# Questions about a minibinder for 5-formyltetrahydrofolate cyclo-ligase

Q: What is the target, and how does the starting design sit on it?

A: The target is 5-formyltetrahydrofolate cyclo-ligase from Verrucomicrobiota, an enzyme of folate metabolism; the sequence may be one domain of it.

Target sequence: MGQKKGHFGARVARLSEEERRSASQSMEKTLLDRGEWKQASVVGLYLSLTDEPQTRGLLKAAWVEGKRVCLPKIDLGVGLTWWEVSNRTFPETGTLWEPSPDLSARRSLEQIELFVVPGRAFDSKGVRLGRGGGHYDRALSRRSRMSTVIGMFFAEQELEELPSEPHDIPLPAVITQLGWRKLL

The binder is a 70-residue helical minibinder, and it is the first template.

Starting design: MTENEKEVLAIMLENIAIKVAEEYGLNATDEEVLEVYEEMLKQNGQFKFAEKFFSLSEIVEKVKEILKEM

Modelled complex:
């Protein structure tokens, strides 16, 4: 494919690769300074796609700090499962990657203290629009009551209002390149 | 339809088109597009928002227009 201007989402397409990189670095710095990050020993992160805030620096920081890093996998018939992954390199962004059972250990949602989650859009009430599979919505509804969630989005992904479902879990806070913001 | 609603719908239609392209390619038939959309509705009810503004045939048509631009 290679024709990318509408690939991903017109709002993110307004950003150059350098602007996405710079914004992602700013978000990383903001997150690393948060108490939620500093206190968490077990974090649920994601491996970024081209149109998501970049997480490879965050993954490296988590491992350097001695945190346990869990990454999601979509398992057919189950939903998201979470796998502890040791420090490693990843394929170039744009190549699909999921945790391999041979190289990672499955962990329960209850063990994750902080979730950092992406999406296609969010609004000021904490409604999140994902890619359509509903996977994060279902996973987050089952998380430990003691865990926290921070959405990570480019500022351009904020919309005035998104439709919501009765069982959706609103995001309590987000980080964009403009900083951290409580949403409720 | 407000500008916000248009932006939400554009993202939703793009999501559907991406999923269609992944499963059936850029030349998907009307039935293949509808199948993907219906599966997405089962997984995420947010997407039913599109039906407030468009018929199923209109959704299929708009998704196919996006596929042509991909």
């Amino acid at each position: 494919m290679g024709q990318k201007k509408g690939h991903f989402g017109a709002r993110v397409a307004r950003l150059s690769e350098e602007e996405r990189r710079s914004a992602s670095q700013s978000m990383e710095k903001t997150l690393l300074d948060r108490g939620e990050w500093k206190q968490a020993s077990v974090v649920g992160l994601y491996l970024s796609l081209t149109d998501e805030p970049q997480t490879r620096g965050l993954l490296k920081a988590a491992w350097v700090e001695g945190k346990r890093v869990c990454l999601p996998k979509i398992d057919l018939g189950v939903g998201l499962t979470w796998w502890e992954v040791s420090n490693r390199t990843f394929p170039e962004t744009g190549t699909l990657w999921e945790p391999s059972p041979d190289l990672s250990a499955r962990r329960s949602l209850e063990q994750i203290e902080l979730f950092v989650v992406p999406g296609r859009a969010f609004d000021s009430k904490g409604v999140r629009l994902g890619r359509g599979g509903g996977h994060y919505d279902r996973a987050l509804s089952r998380r430990s009551r003691m865990s926290t969630v921070i959405g990570m989005f480019f500022a351009e992904q904020e919309l005035e209002e998104l439709p919501s479902e009765p069982h959706d879990i609103p995001l309590p806070a987000v980080i964009t390149q403009l900083g951290w913001r409580k949403l409720l | 339809m407000t500008e916000n609603e248009k932006e939400v719908l554009a993202i939703m239609l793009e999501n559907i088109a991406i999923k269609v392209a992944e499963e059936y390619g850029l030349n998907a038939t009307d039935e293949e597009v509808l199948e993907v959309y219906e599966e997405m509705l089962k997984q995420n009810g947010q997407f039913k928002f599109a039906e407030k503004f468009f018929s199923l045939s209109e959704i299929v048509e708009k998704v196919k227009e996006i596929l042509k631009e991909m």

Every structure and every ranking here is computed; they reflect predicted interface quality, and no experiment stands behind them.

Helix 1 of the binder does much of the work. Its Val8, Ile11 and Met12 lie on a greasy strip of the target formed by Leu129, Leu162 and Pro163, with Ile11 also touching target Arg120. Around them, binder Asn4 hydrogen-bonds to the backbone of target Glu160 and Glu161, Glu7 forms a salt bridge with target Arg11, and Glu14 forms one with target Arg120. Binder Asn15 hydrogen-bonds to the Arg120 side chain and the Gly130 backbone. Helices 2 and 3 add Met40, Gln43, Gln46, Phe47 and Phe49, which meet the target's glycine-rich loop (Gly132, Gly133) and its neighbors Arg128, Leu129, Arg138 and Pro163.

## E7I + M40A

Q: Binder Glu7, on helix 1, pairs with target Arg11 and rests on target Leu159. Met40, on helix 2, covers target Gly132. What happens when they become isoleucine and alanine?

A: The mutant ranks about level with the template, which stays in place. Ile7 gives up the salt bridge but still touches Arg11 and Leu159, while Ala40 hardly reaches Gly132. Perhaps the greasy contact of Ile7 makes up for the lost charge pair, though the two substitutions are not separated.

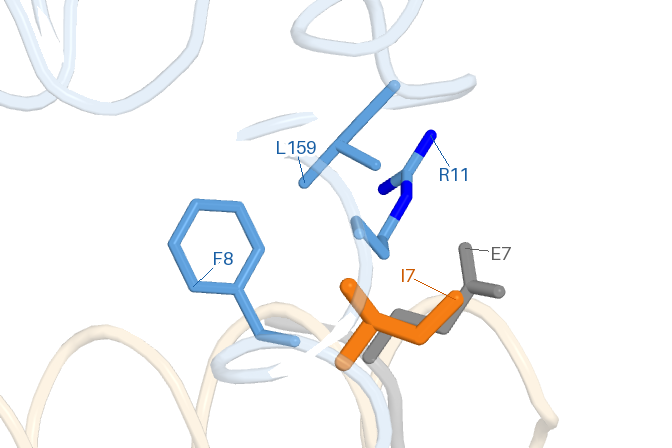
Close-up of E7I, with the old side chain gray, the new one orange, and target residues Phe8, Arg11 and Leu159 blue. Each close-up shows one of several predicted models, with close polar atoms joined by dashes; the text counts only contacts that most of the models share.

## N15D + E69Y

Q: Binder Asn15, on helix 1, hydrogen-bonds to target Arg120 and to the backbone of target Gly130. Glu69, near the end of helix 4, has no steady contact. What do aspartate and tyrosine do here?

A: The mutant ranks worse, and the template is kept. Asp15 makes a salt bridge with Arg120, but its contacts with Gly130 and target Arg131 disappear. Tyr69 only grazes target Gly2. A likely reading is that the new charge pair does not repay the lost polar contact with the loop, but E69Y came along and may share the blame.

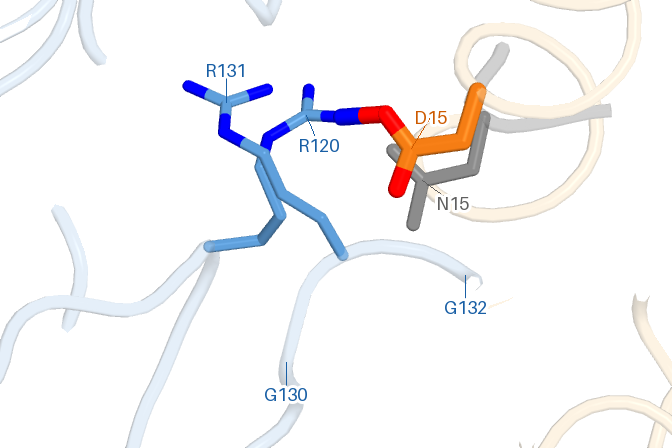
Close-up of N15D, with target residues Arg120, Gly130, Arg131 and Gly132.

## E7R + E14F

Q: Binder Glu7 and Glu14, both on helix 1, each form a salt bridge with a target arginine: Arg11 and Arg120. What if they become arginine and phenylalanine?

A: The predicted effect is strongly negative: this mutant ranks far worse, so the template does not change. Arg7 keeps its contact with target Leu159 but sets a positive charge near Arg11. Phe14 turns to target His7 and Phe8 and leaves Arg120 without its partner. Losing both acidic partners at once probably hurts, though the pair cannot show which loss matters more.

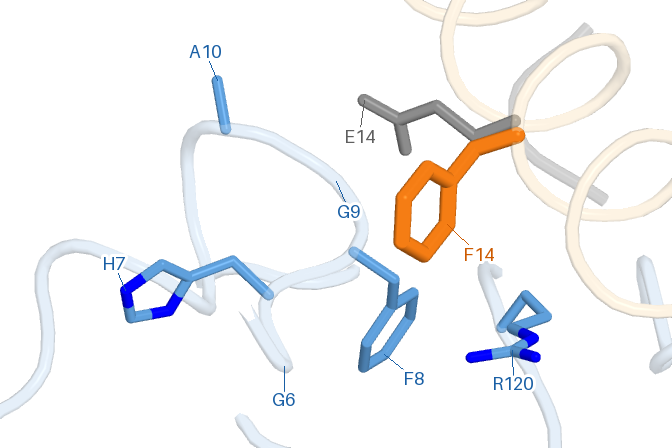
Close-up of E14F, with target residues Gly6, His7, Phe8, Gly9, Ala10 and Arg120.

## K62L

Q: Binder Lys62, on helix 4, has no steady contact with the target. Does leucine give it one?

A: No, and the mutant is predicted to be neither better nor worse than the template, which carries on. Leu62 also lacks a steady target contact, which fits the flat result.

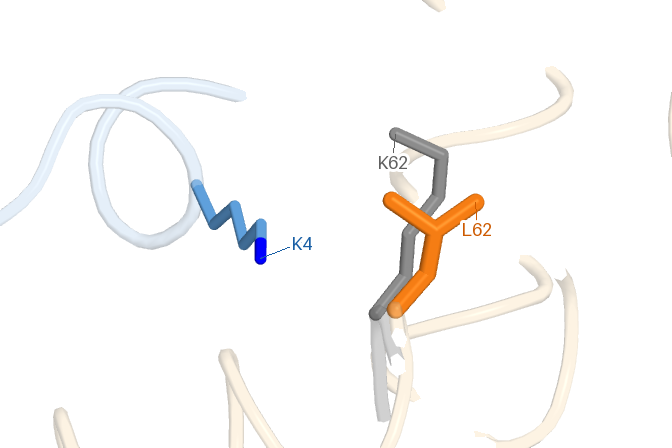
Close-up of K62L, with target residue Lys4.

## F47S + F49M

Q: Two aromatic residues on helix 3 of the binder change together. Phe47 lies on target Leu129 and Gly132, and Phe49 on target Pro163. How does the design fare with serine and methionine?

A: There is no clear change in rank, and the template remains. Ser47 loses its steady contact, while Met49 still covers Pro163. Elsewhere binder Glu14 gains a contact with target His7, and the backbone of binder Gly45 hydrogen-bonds to target Glu165. These gains may offset the lost ring, but the contacts do not settle it.

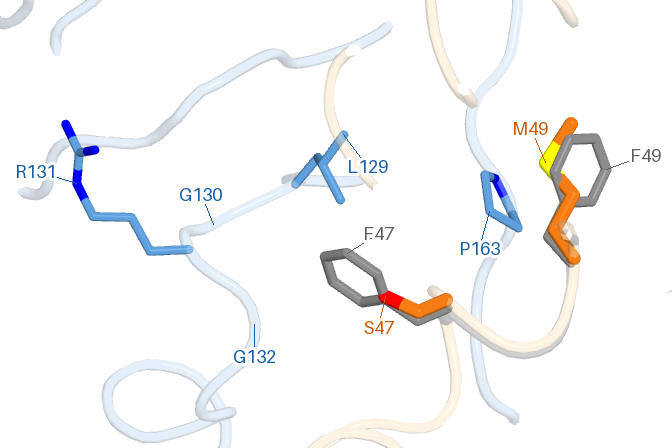
Close-up of F47S and F49M, with target residues Leu129, Gly130, Arg131, Gly132 and Pro163.

## E7K + E51M

Q: Binder Glu7 becomes lysine opposite target Arg11, and Glu51, a helix 3 residue with no steady contact, becomes methionine. Is this pair favorable?

A: It is computed to be favorable, and this mutant becomes the new template. That is not obvious from position 7 alone, where Lys7 keeps target Leu159 but brings like charge near Arg11. Met51 still touches nothing steadily. The gains lie elsewhere: binder Lys48 forms a salt bridge with target Glu165, and Glu14 reaches target Phe8 and the backbone of Gly9. Those contacts may explain the improvement, but neither substitution can be credited alone.

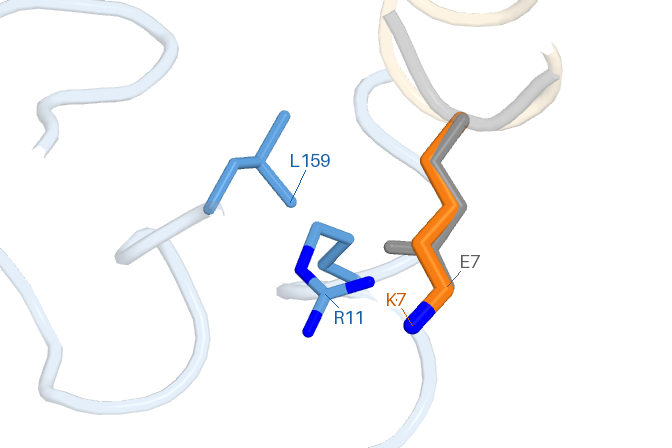
Close-up of E7K, with target residues Arg11 and Leu159.

## Q43N on the Lys7 template

Q: Binder Gln43, on helix 2, touches target Gly133 and bonds to target Arg138 through both its backbone and its side chain. Can the shorter asparagine replace it?

A: The mutant ranks on a par with the template, so nothing is carried forward. Asn43 keeps Gly133 and the backbone hydrogen bond to Arg138 but loses the side-chain one. Asparagine is one carbon shorter, which may be why; the loss appears to cost little.

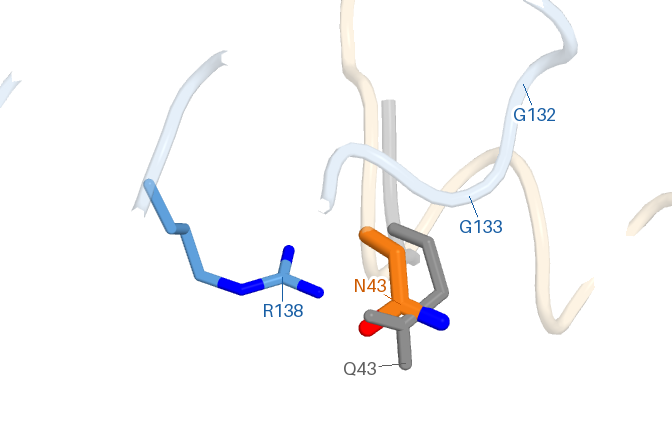
Close-up of Q43N, with target residues Gly132, Gly133 and Arg138.

## F47Y

Q: Binder Phe47, on helix 3, rests on target Leu129 and Gly132. What does a hydroxyl on that ring do?

A: The mutant ranks better, and Tyr47 joins the template. The substitution stands alone, so the predicted gain belongs to it. Tyr47 keeps both contacts and shows no new one of its own. Around it, binder Ile11 picks up target Val12 and Lys7 no longer crowds target Arg11, while Glu14 loses the Gly9 backbone and Asn15 some contact with Arg120. Tyrosine keeps the aromatic face and adds polarity, which may suit this partly exposed loop, but the contacts do not prove it.

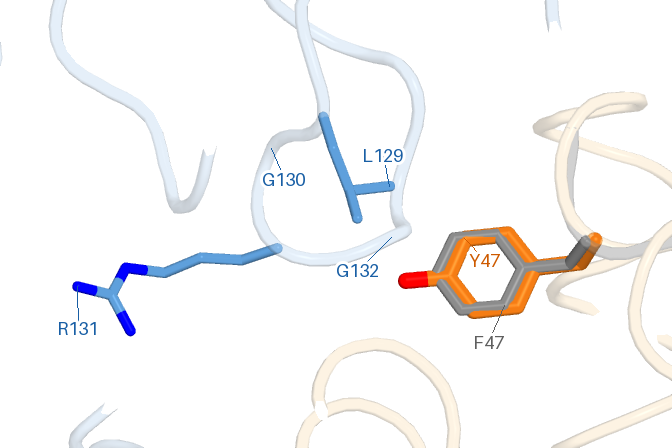
Close-up of F47Y, with target residues Leu129, Gly130, Arg131 and Gly132.

## K7R + E22A

Q: Binder Lys7 now lies on target Leu159, and Glu22, farther along helix 1, just grazes target Lys4. What follows from arginine and alanine?

A: Little follows: the rank is essentially unchanged, and the template holds. Arg7 keeps Leu159 but again sits near target Arg11 with like charge, and Ala22 touches nothing steadily. Binder Tyr47 loses target Leu129 and Met70 loses target Phe8. Both residues at position 7 are positive and long, which may be why the swap matters so little.

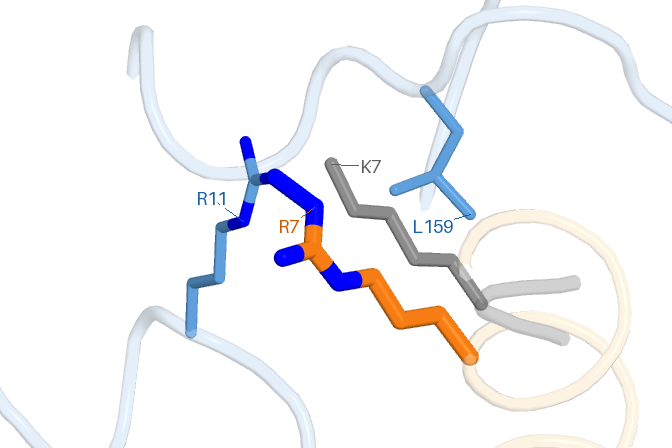
Close-up of K7R, with target residues Arg11 and Leu159.

## V8Y + E22D

Q: Binder Val8, on helix 1, nestles against target Leu162 and Pro163. Glu22 is at the edge near target Lys4. Do tyrosine and aspartate improve on them?

A: The predicted effect is negative, and the template stands. Tyr8 still meets Leu162 and Pro163, and binder Glu14 and Lys48 even gain contacts, but Ile11 loses target Val12 and Met70 loses target Phe8. Tyrosine is much larger than valine, so it may disturb the close fit of helix 1.

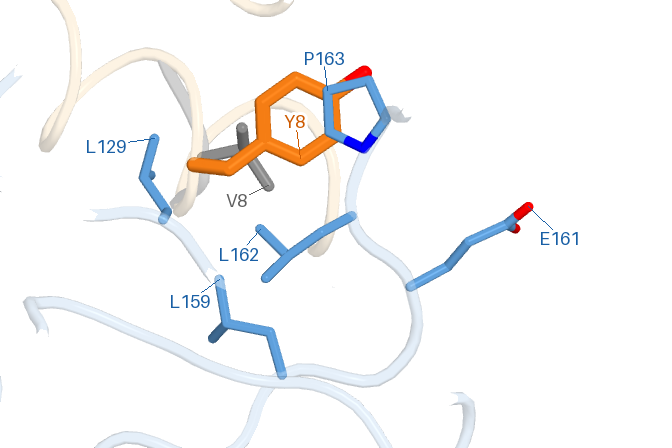
Close-up of V8Y, with target residues Leu129, Leu159, Glu161, Leu162 and Pro163.

## Q43N on the Tyr47 template

Q: With Tyr47 in place, binder Gln43 still bonds to target Arg138 through backbone and side chain. Does asparagine behave differently now?

A: It does not; the mutant again ranks level, and the template is unchanged. Asn43 keeps the backbone hydrogen bond and loses the side-chain one, and binder Met70 leaves target Phe8. The side-chain bond seems dispensable in the prediction.

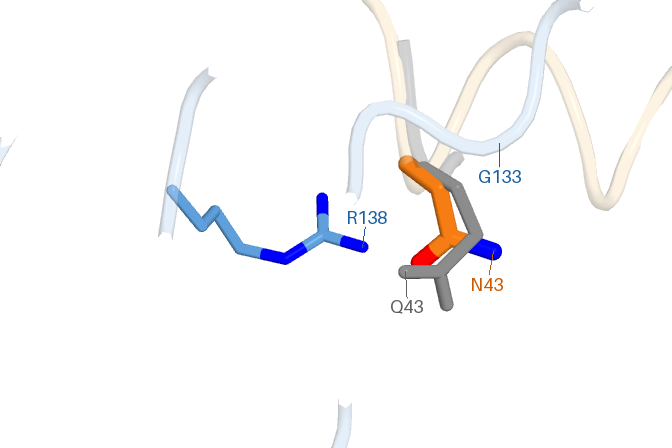
Close-up of Q43N, with target residues Gly133 and Arg138.

## I11Y + E22R

Q: Binder Ile11, mid-helix 1, touches target Val12, Arg120 and Leu129. Glu22 grazes target Lys4. What do tyrosine and arginine bring?

A: This mutant ranks worse and is not carried forward. Tyr11 reaches target Ala121 and Leu159 while keeping Arg120 and Leu129, but it gives up Val12. Binder Gln43 loses its side-chain bond to target Arg138, and Met70 loses Phe8. The bulkier ring may fit this spot poorly, although E22R, which puts positive charge near Lys4, is not ruled out.

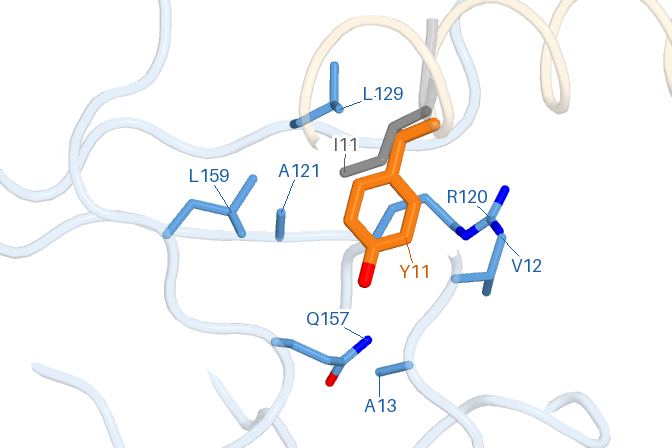
Close-up of I11Y, with target residues Val12, Ala13, Arg120, Ala121, Leu129, Gln157 and Leu159.

## I18Q + M70F

Q: Binder Ile18, on helix 1, and Met70, at the chain's end, both touch target Phe8. Are glutamine and phenylalanine tolerated?

A: They are, with no real shift in rank and no change of template. Gln18 has no steady contact, and Phe70 merely brushes target Lys4 and His7. Since contact with Phe8 is lost at both positions, this patch probably contributes little to the predicted interface.

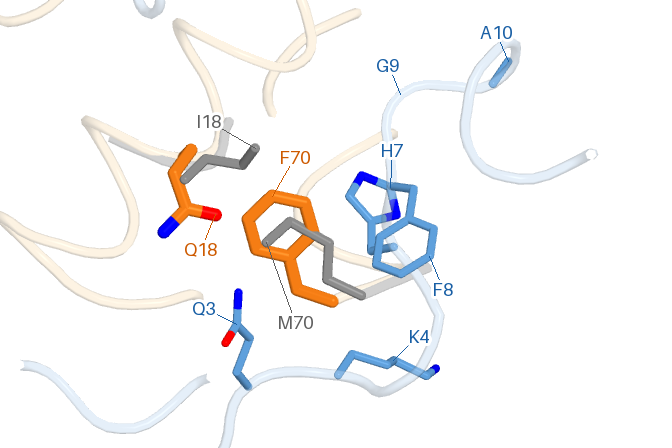
Close-up of I18Q and M70F, with target residues Gln3, Lys4, His7, Phe8, Gly9 and Ala10.

## E22D

Q: What does aspartate do at binder position 22 by itself, where Glu22 only grazes target Lys4?

A: The mutant is computed to be about equal to the template, which stays. The shorter Asp22 loses even that light touch. Because E22D alone is neutral, the earlier drop with V8Y most likely comes from the tyrosine.

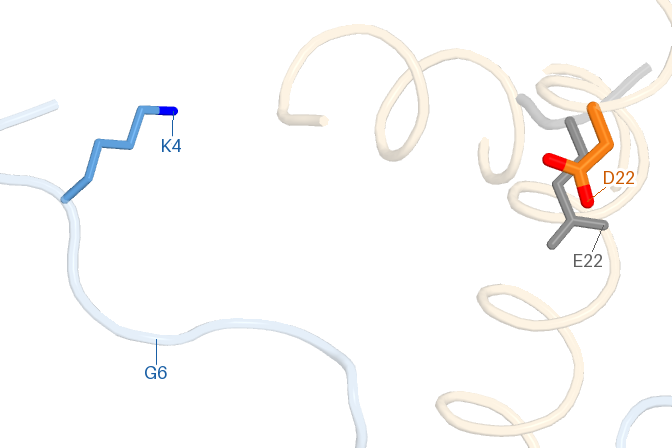
Close-up of E22D, with target residues Lys4 and Gly6.

## A21S + A50L

Q: Binder Ala21, on helix 1, and Ala50, on helix 3, have no steady target contact. Do serine and leucine change that?

A: Neither gains one, and the rank barely moves, so the template is retained. Binder Tyr47 loses target Leu129 and Met70 loses Phe8, yet the prediction hardly responds.

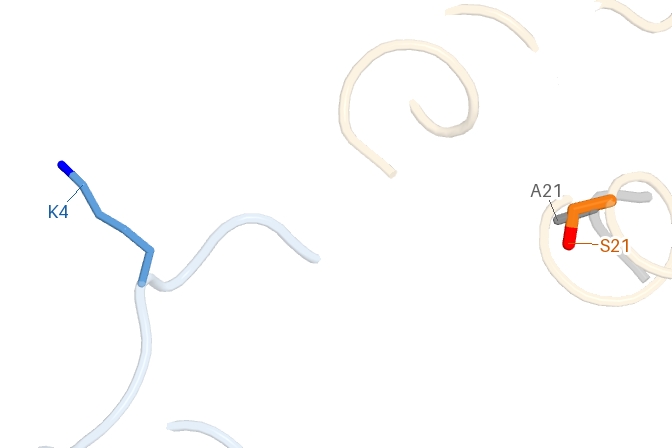
Close-up of A21S, with target residue Lys4.

## The best design

Q: Which design comes out on top?

A: It is the template carrying E7K, E51M and F47Y, which ranks far better than the starting design, with a confidently predicted interface.

Final design: MTENEKKVLAIMLENIAIKVAEEYGLNATDEEVLEVYEEMLKQNGQYKFAMKFFSLSEIVEKVKEILKEM

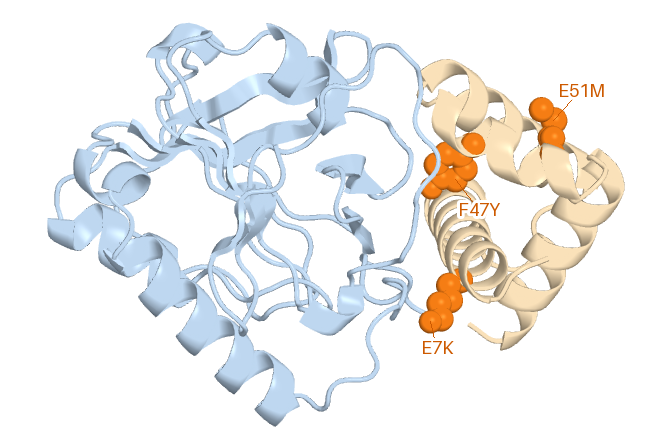
The whole final complex, with the target pale blue, the binder pale orange, and the side chains that differ from the start shown as orange spheres.

## What this target wants from a binder

Q: Which positions carry the interface, and what should each hold?

A: The predictions favor a compact, greasy helix 1: Val8, Ile11 and Met12 against target Leu129, Leu162 and Pro163. Valine is preferred to tyrosine at 8, and probably isoleucine to tyrosine at 11. Beside them, keeping Asn15 for target Arg120 and the Gly130 backbone looks wise, as does keeping acidic Glu14 for Arg120, though both lessons come from paired substitutions.

On helix 3, an aromatic residue at 47 suits target Leu129 and Gly132, and tyrosine is predicted to beat phenylalanine. Serine there, paired with F49M, costs nothing clear, so the ring is helpful rather than essential.

Q: Where is there freedom, and what should be avoided?

A: Position 7 accepts several side chains that rest on target Leu159; lysine is in the best design, though it arrived with E51M. Gln43 can shorten to asparagine, and Glu22 to aspartate, at little predicted cost. The things to avoid are large rings forced into helix 1's close contacts and the removal of both acidic partners, Glu7 and Glu14, in a way that adds positive charge near Arg11 and strips Arg120 of its salt bridge.